Client: The target is the transcriptional regulator MntR from Desulfurobacteriaceae: MTNEKLAPRLEDYLETIYLLEKKNGVARVKEIANERSVKMPTVTDVLRRLSERGYILYEPYGYVRTTEKGREYAENLYKKHEVLKDFMKTVLQLPPEIAEKEGCLMEHHLSKETVRKIQKLVDFFREKGLSEEFKEFLWKG

The starting minibinder is: MSSSYDGLSDEDKALIELIADILKELARAIRRVIIAEKQSGLSDEEQEELMAILDEIDKAEDKQ

Predicted structure:
Amino acid sequence: MTNEKLAPRLEDYLETIYLLEKKNGVARVKEIANERSVKMPTVTDVLRRLSERGYILYEPYGYVRTTEKGREYAENLYKKHEVLKDFMKTVLQLPPEIAEKEGCLMEHHLSKETVRKIQKLVDFFREKGLSEEFKEFLWKG
Amino acid sequence: MSSSYDGLSDEDKALIELIADILKELARAIRRVIIAEKQSGLSDEEQEELMAILDEIDKAEDKQ
């Protein structure tokens, strides 16, 4: 149904809202601002735009929830996030904090089909034990 | 035996093709990260339009 593609900045906020909602039952404007390291007026502007496009419900007292459309979008984005983080860690042997940062930057720009291929490569590395062998190669070289 | 690639098993060739496909798409994603950073003054709508244009260019390249 939704073939709309949000700007990366909006995707970051929507994913943040989704994860806070999963963690706490609801997201709050102050929590979103803290998580994104921005001031609350910036968050309020983003929330208005996401609400107008049907991705979130902006409720009284600064509470925010995803709509079904918003949750589906964020779930797909989160799946990409997790696969890319796993790829950065398992195949590229990057430290978790770098894998998280670089994965977050790239997740906005990869198709679901590409991410599926990346997942296949990650699975292959694990199945064949290549992660440990590749780590030893990097250490020796 | 032939060159290093032509001498590989079908399974090894498939793996190399998978990795090559992934690397191509990662390079495209990195380009978009760089463009988004350089164009941070664009509105969210303008960024969406730019990314849609880049997507169409990539689709055209894949059909060659």

Consultant: All structures and binding changes here are computed predictions, not measurements.

Client: Binder Gln47, in helix 2, grazes target Ala7. Does Q47M favour binding or disfavour it?

Consultant: It strongly disfavours predicted binding. The mutant has no reliable pose, and so faint an original contact does not explain why.

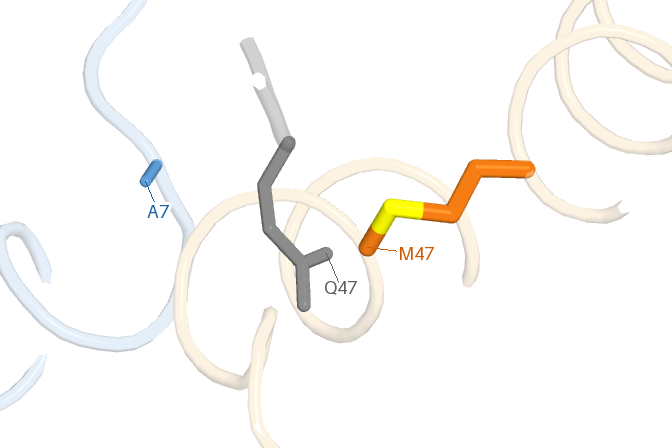
Q47M laid onto the parent's pose near target Ala7, with the old side chain gray, the new one orange and target residues blue. Throughout, dashed lines are the polar contacts of just the one model drawn; only those that persist from model to model count as bonds in the text.

Client: Binder Gln39, in helix 1, has no lasting target contact. Rate Q39L: helps, hurts, or neutral?

Consultant: It helps predicted binding, and this mutant becomes the parent sequence. Leu39 also stays off the target, but binder Leu8 and Leu15 gain contacts with target Glu133 and Phe134, respectively, while binder Asp12 nears the like-charged Glu133. The benefit may be indirect, perhaps through the binder's own fold.

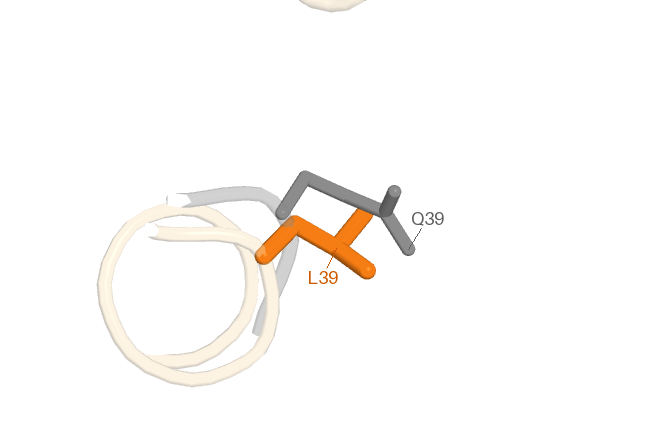
Q39L, with no target residue close enough to draw.

Client: Binder Glu48 rests on target Leu6 and Ala7, hydrogen-bonds to the Ala7 backbone and forms a salt bridge with Arg53. What does E48S do to the strength of the complex?

Consultant: It weakens the modelled complex. Ser48 only brushes Ala7, and the new contacts around target Glu133 and Phe134 disappear. Serine probably lacks the reach and charge to engage both backbone and arginine.

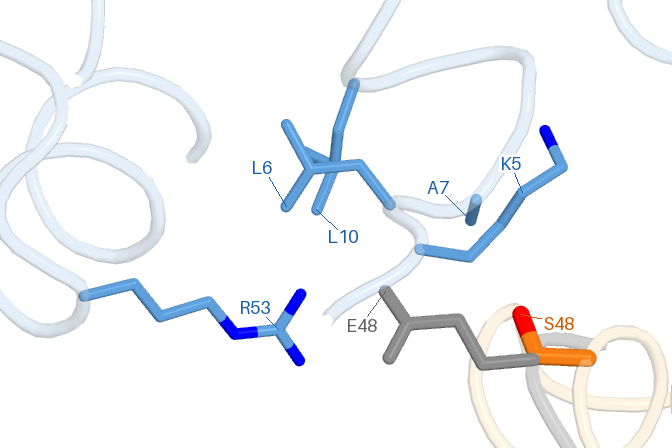
E48S with target Lys5, Leu6, Ala7, Leu10 and Arg53.

Client: Binder Arg32, in helix 1, lies against target His109. Does R32H reduce the binder's hold?

Consultant: Yes, the predicted hold is reduced. His32 still meets His109, and binder Val33 and Met51 add contacts with target His109 and Pro8, respectively. The contacts do not explain the drop, though a short ring may substitute poorly for arginine's long, charged side chain.

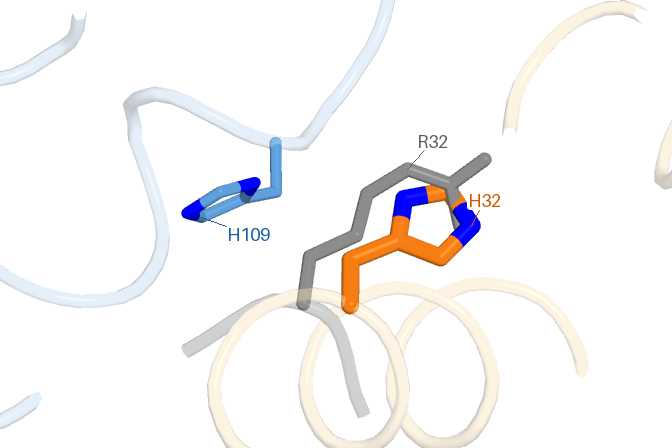
R32H with target His109.

Client: Binder Asp44, in helix 2, touches target Ala7 and Leu10 and forms salt bridges with Arg9 and Arg49. Would D44G count as affinity maturation?

Consultant: No, it sharply erodes predicted affinity, leaving no dependable pose. Glycine removes the negative charge paired with those arginines and may also loosen the helix.

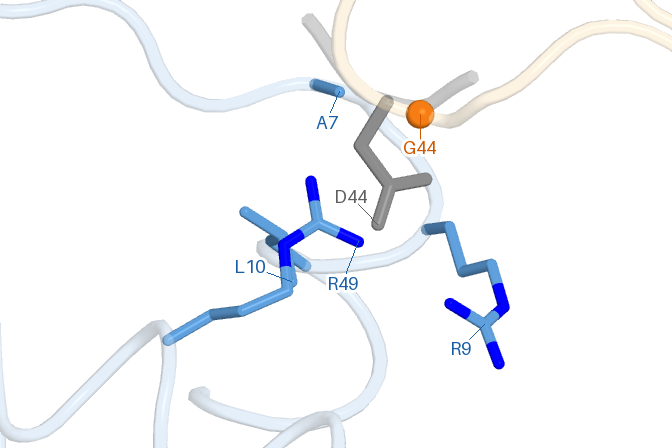
D44G with target Ala7, Arg9, Leu10 and Arg49.

Client: Binder Leu8, in a loop, touches target Glu133, and binder Glu25 touches target Thr114. Describe the change in predicted affinity from L8N with E25T.

Consultant: Predicted affinity falls. Thr25 keeps the Thr114 contact and adds a hydrogen bond, but Asn8 leaves the target, and binder Leu15 and Ile16 lose target Phe134. The new bond evidently does not secure a gain, though neither mutation can be blamed alone.

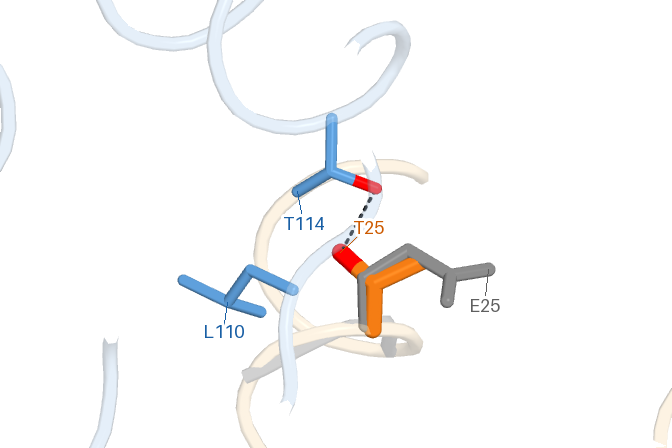
E25T with target Leu110 and Thr114.

Client: Binder Asp21 forms a salt bridge with target Lys117, as binder Asp44 does with target Arg9 and Arg49. Does D21H with D44M favour binding?

Consultant: The pair disfavours predicted binding. His21 still touches Lys117, and Met44 lies against target Ala7, Arg9, Leu10 and Arg49, but the salt bridges are gone, as are the contacts around Glu133 and Phe134. Packing probably cannot replace charge pairing here, although the mutations' separate shares are unknown.

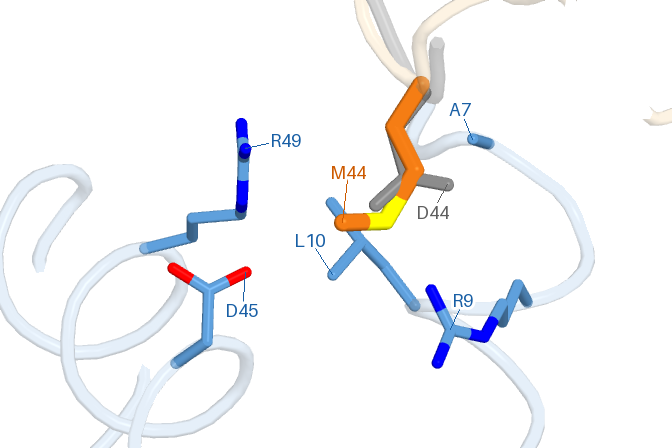
D44M with target Ala7, Arg9, Leu10, Asp45 and Arg49.

Client: Binder Ile16 rests on target Phe134, and binder Glu25 on target Thr114. Rate I16A with E25Q: helps, hurts, or neutral?

Consultant: The pair helps in the prediction, and both join Q39L in the parent sequence. Gln25 keeps Thr114, Ala16 makes no lasting contact, and binder Ala29 gains target Met106. The contacts around Glu133 and Phe134 vanish, so that patch seems dispensable. Neutral glutamine may suit the uncharged threonine, but either mutation could be responsible.

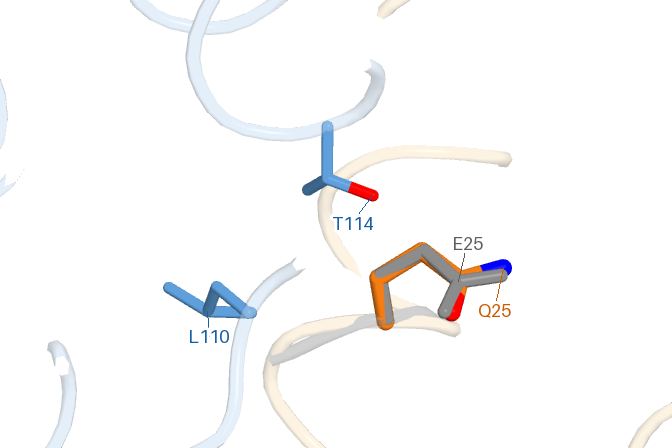
E25Q with target Leu110 and Thr114.

Client: In this parent sequence, binder Gln47 skims target Pro8. What does Q47M do to the strength of the complex here?

Consultant: It strengthens the modelled complex and is carried forward. Met47 settles against target Ala7, a plausible nonpolar match. Yet the same mutation fares far worse in the starting design, so its value seems to depend on the accompanying mutations, in a way the contacts leave unexplained.

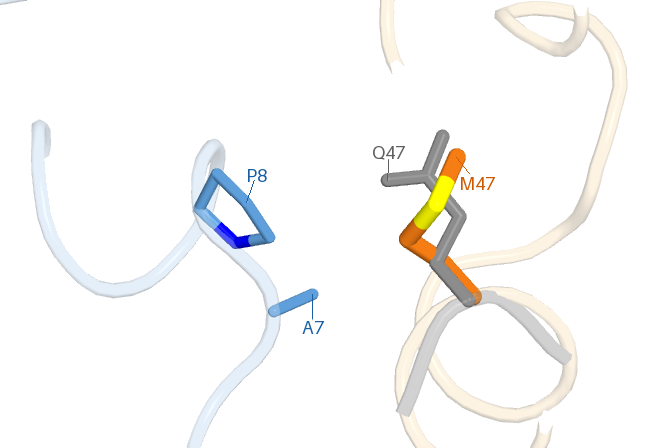
Q47M with target Ala7 and Pro8.

Client: Binder Arg32 still lies against target His109. Does R32Y reduce the hold?

Consultant: Yes, the predicted hold is greatly reduced, although Tyr32 also touches His109. As with histidine, contact alone is not enough, which suggests that arginine's flexibility or charge matters.

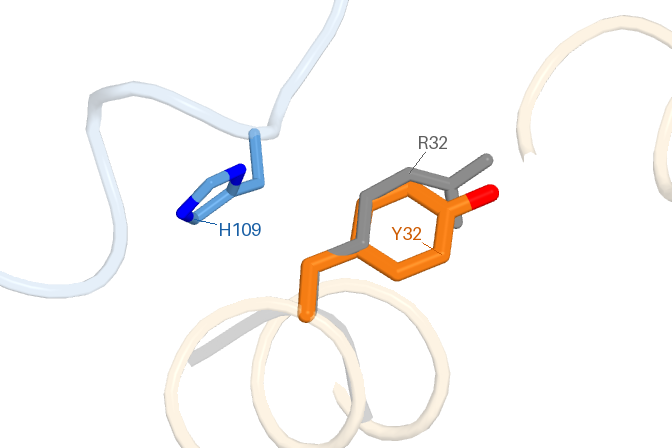
R32Y with target His109.

Client: Binder Glu48 retains its links to target Leu6, Ala7 and Arg53, and sits near the like-charged Glu4. Would E48F mature affinity?

Consultant: No, it severely erodes predicted affinity. Phe48 rests on target Lys5 instead, and binder Met47 loses Ala7. Like serine, phenylalanine forfeits the backbone hydrogen bond and salt bridge, which probably outweighs any relief from repulsion by Glu4.

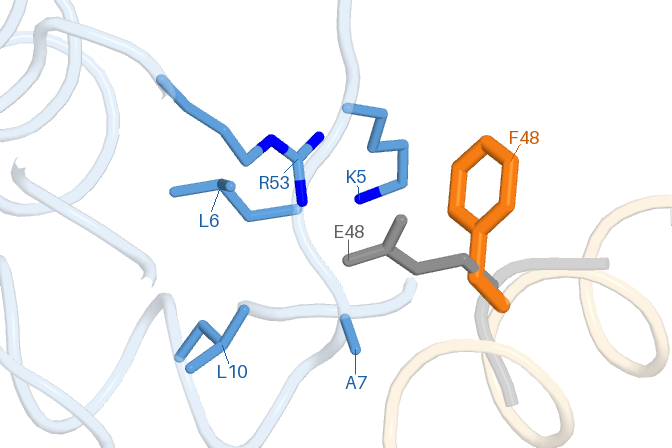
E48F with target Lys5, Leu6, Ala7, Leu10 and Arg53.

Client: Binder Val33 touches target Leu105 and Met106, while binder Ala36 has no regular partner. How does predicted affinity change with V33I and A36V?

Consultant: Predicted affinity holds about steady, and the parent sequence stays. Ile33 keeps the same partners, and Val36 only grazes target Pro8 and His109. The extra nonpolar bulk seems tolerated but adds little useful packing.

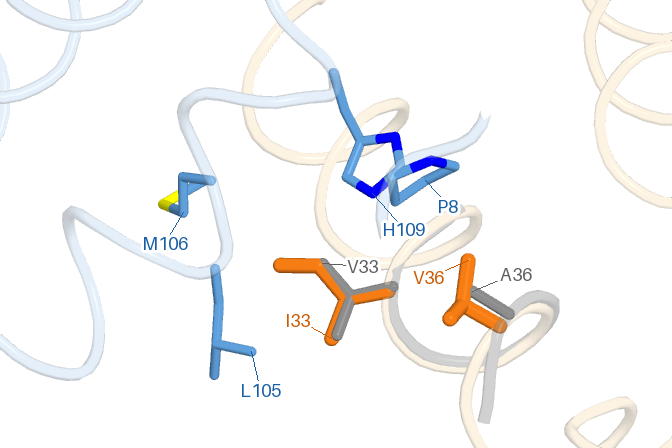
V33I and A36V with target Pro8, Leu105, Met106 and His109.

Client: Binder Ile22, in helix 1, nestles against target Lys117, Ile118 and Leu121. Does I22E favour binding or disfavour it?

Consultant: It heavily disfavours predicted binding, and no convincing pose emerges. Despite the nearby lysine, glutamate likely pays a steep price for burying its charge against Ile118 and Leu121.

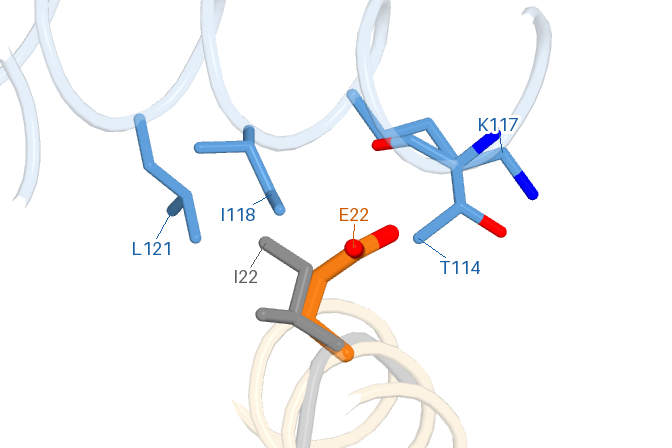
I22E with target Thr114, Lys117, Ile118 and Leu121.

Client: Binder Leu39 makes no consistent target contact. Rate L39F: helps, hurts, or neutral?

Consultant: It is about neutral in the prediction, so leucine stays. Phe39 also remains off the target. The position may simply prefer a hydrophobic residue to glutamine, with little regard for shape.

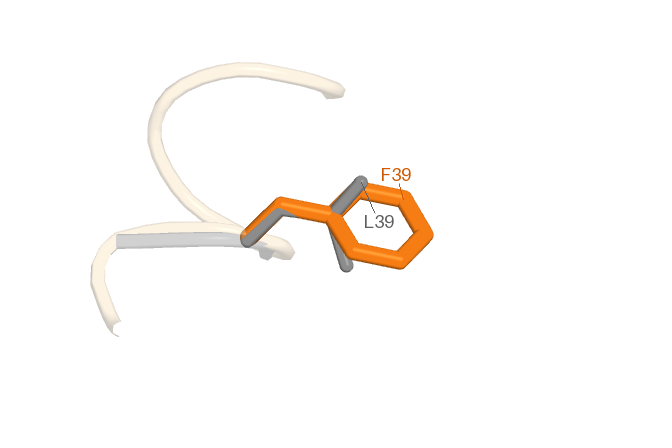
L39F, with no target residue near enough to show.

Client: What does R32S, at the binder's contact with target His109, do to the strength of the complex?

Consultant: It greatly weakens the modelled complex, which has no trustworthy pose. Serine is probably too short to cover His109. Since histidine and tyrosine also fall short, arginine's combination of reach, flexibility and charge may be what counts.

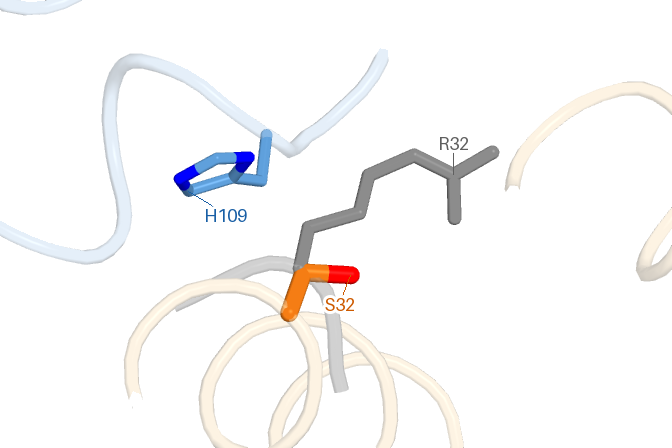
R32S with target His109.

Client: Binder Ile30 rests on target Met106, and binder Met47 on target Ala7. Does I30F with M47K reduce the hold?

Consultant: Yes, the predicted hold is reduced. Phe30 scarcely reaches Met106 and Lys47 leaves the target, although binder Glu45 gains a salt bridge with target Arg49. Poorer nonpolar packing is a plausible cause, but the two mutations cannot be separated.

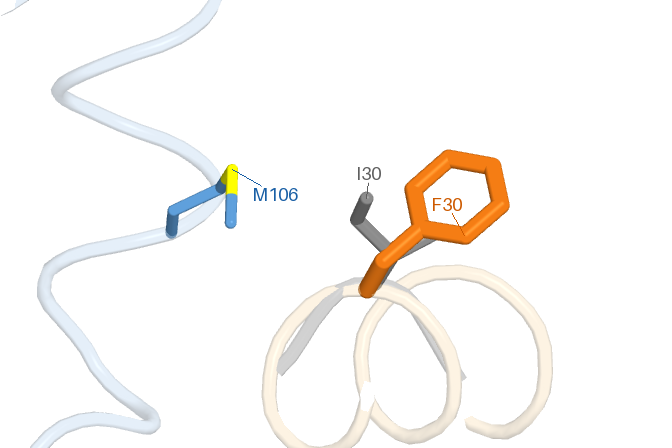
I30F with target Met106.

Client: Which design is best overall?

Consultant: The one carrying I16A, E25Q, Q39L and Q47M, which is predicted to bind far better than the start, with a confidently modelled interface: MSSSYDGLSDEDKALAELIADILKQLARAIRRVIIAEKLSGLSDEEMEELMAILDEIDKAEDKQ

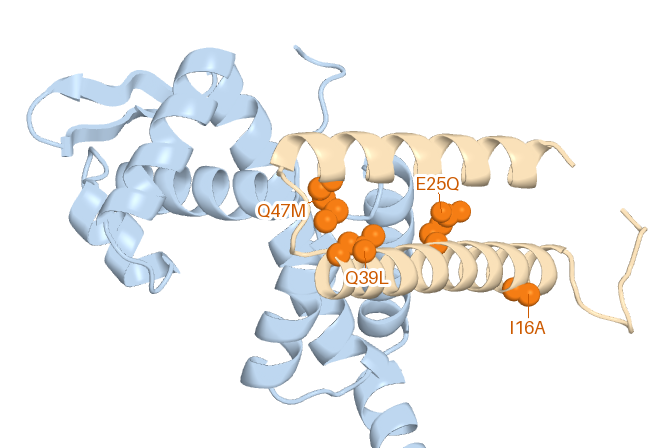
The final complex, with the target pale blue, the binder pale orange and side chains that differ from the start as orange spheres.

Client: What does this target want from a binder?

Consultant: The predictions favour a largely nonpolar face on helix 1. Binder Ile22 meets target Ile118 and Leu121, and binder Leu26, Ala29, Ile30 and Val33 cover the patch around target Met106. Binder Leu15 and Leu18 extend this face to target Phe124 and Lys117, though they, Leu26 and Ala29 are never varied. Alongside it, the best design has Arg32 on target His109, Gln25 on target Thr114 and Asp21 paired with target Lys117.

On helix 2, the predictions favour acidic side chains: Asp44 for target Arg9 and Arg49, and Glu48 for target Arg53 and the Ala7 backbone. Methionine at binder position 47 helps once the other mutations are present, and a hydrophobic residue suits position 39, away from the target.

They argue against putting a charge at binder position 22, removing the acids at 44 or 48, and replacing Arg32 with a ring or a short side chain. An extra contact alone is no assurance of better predicted binding.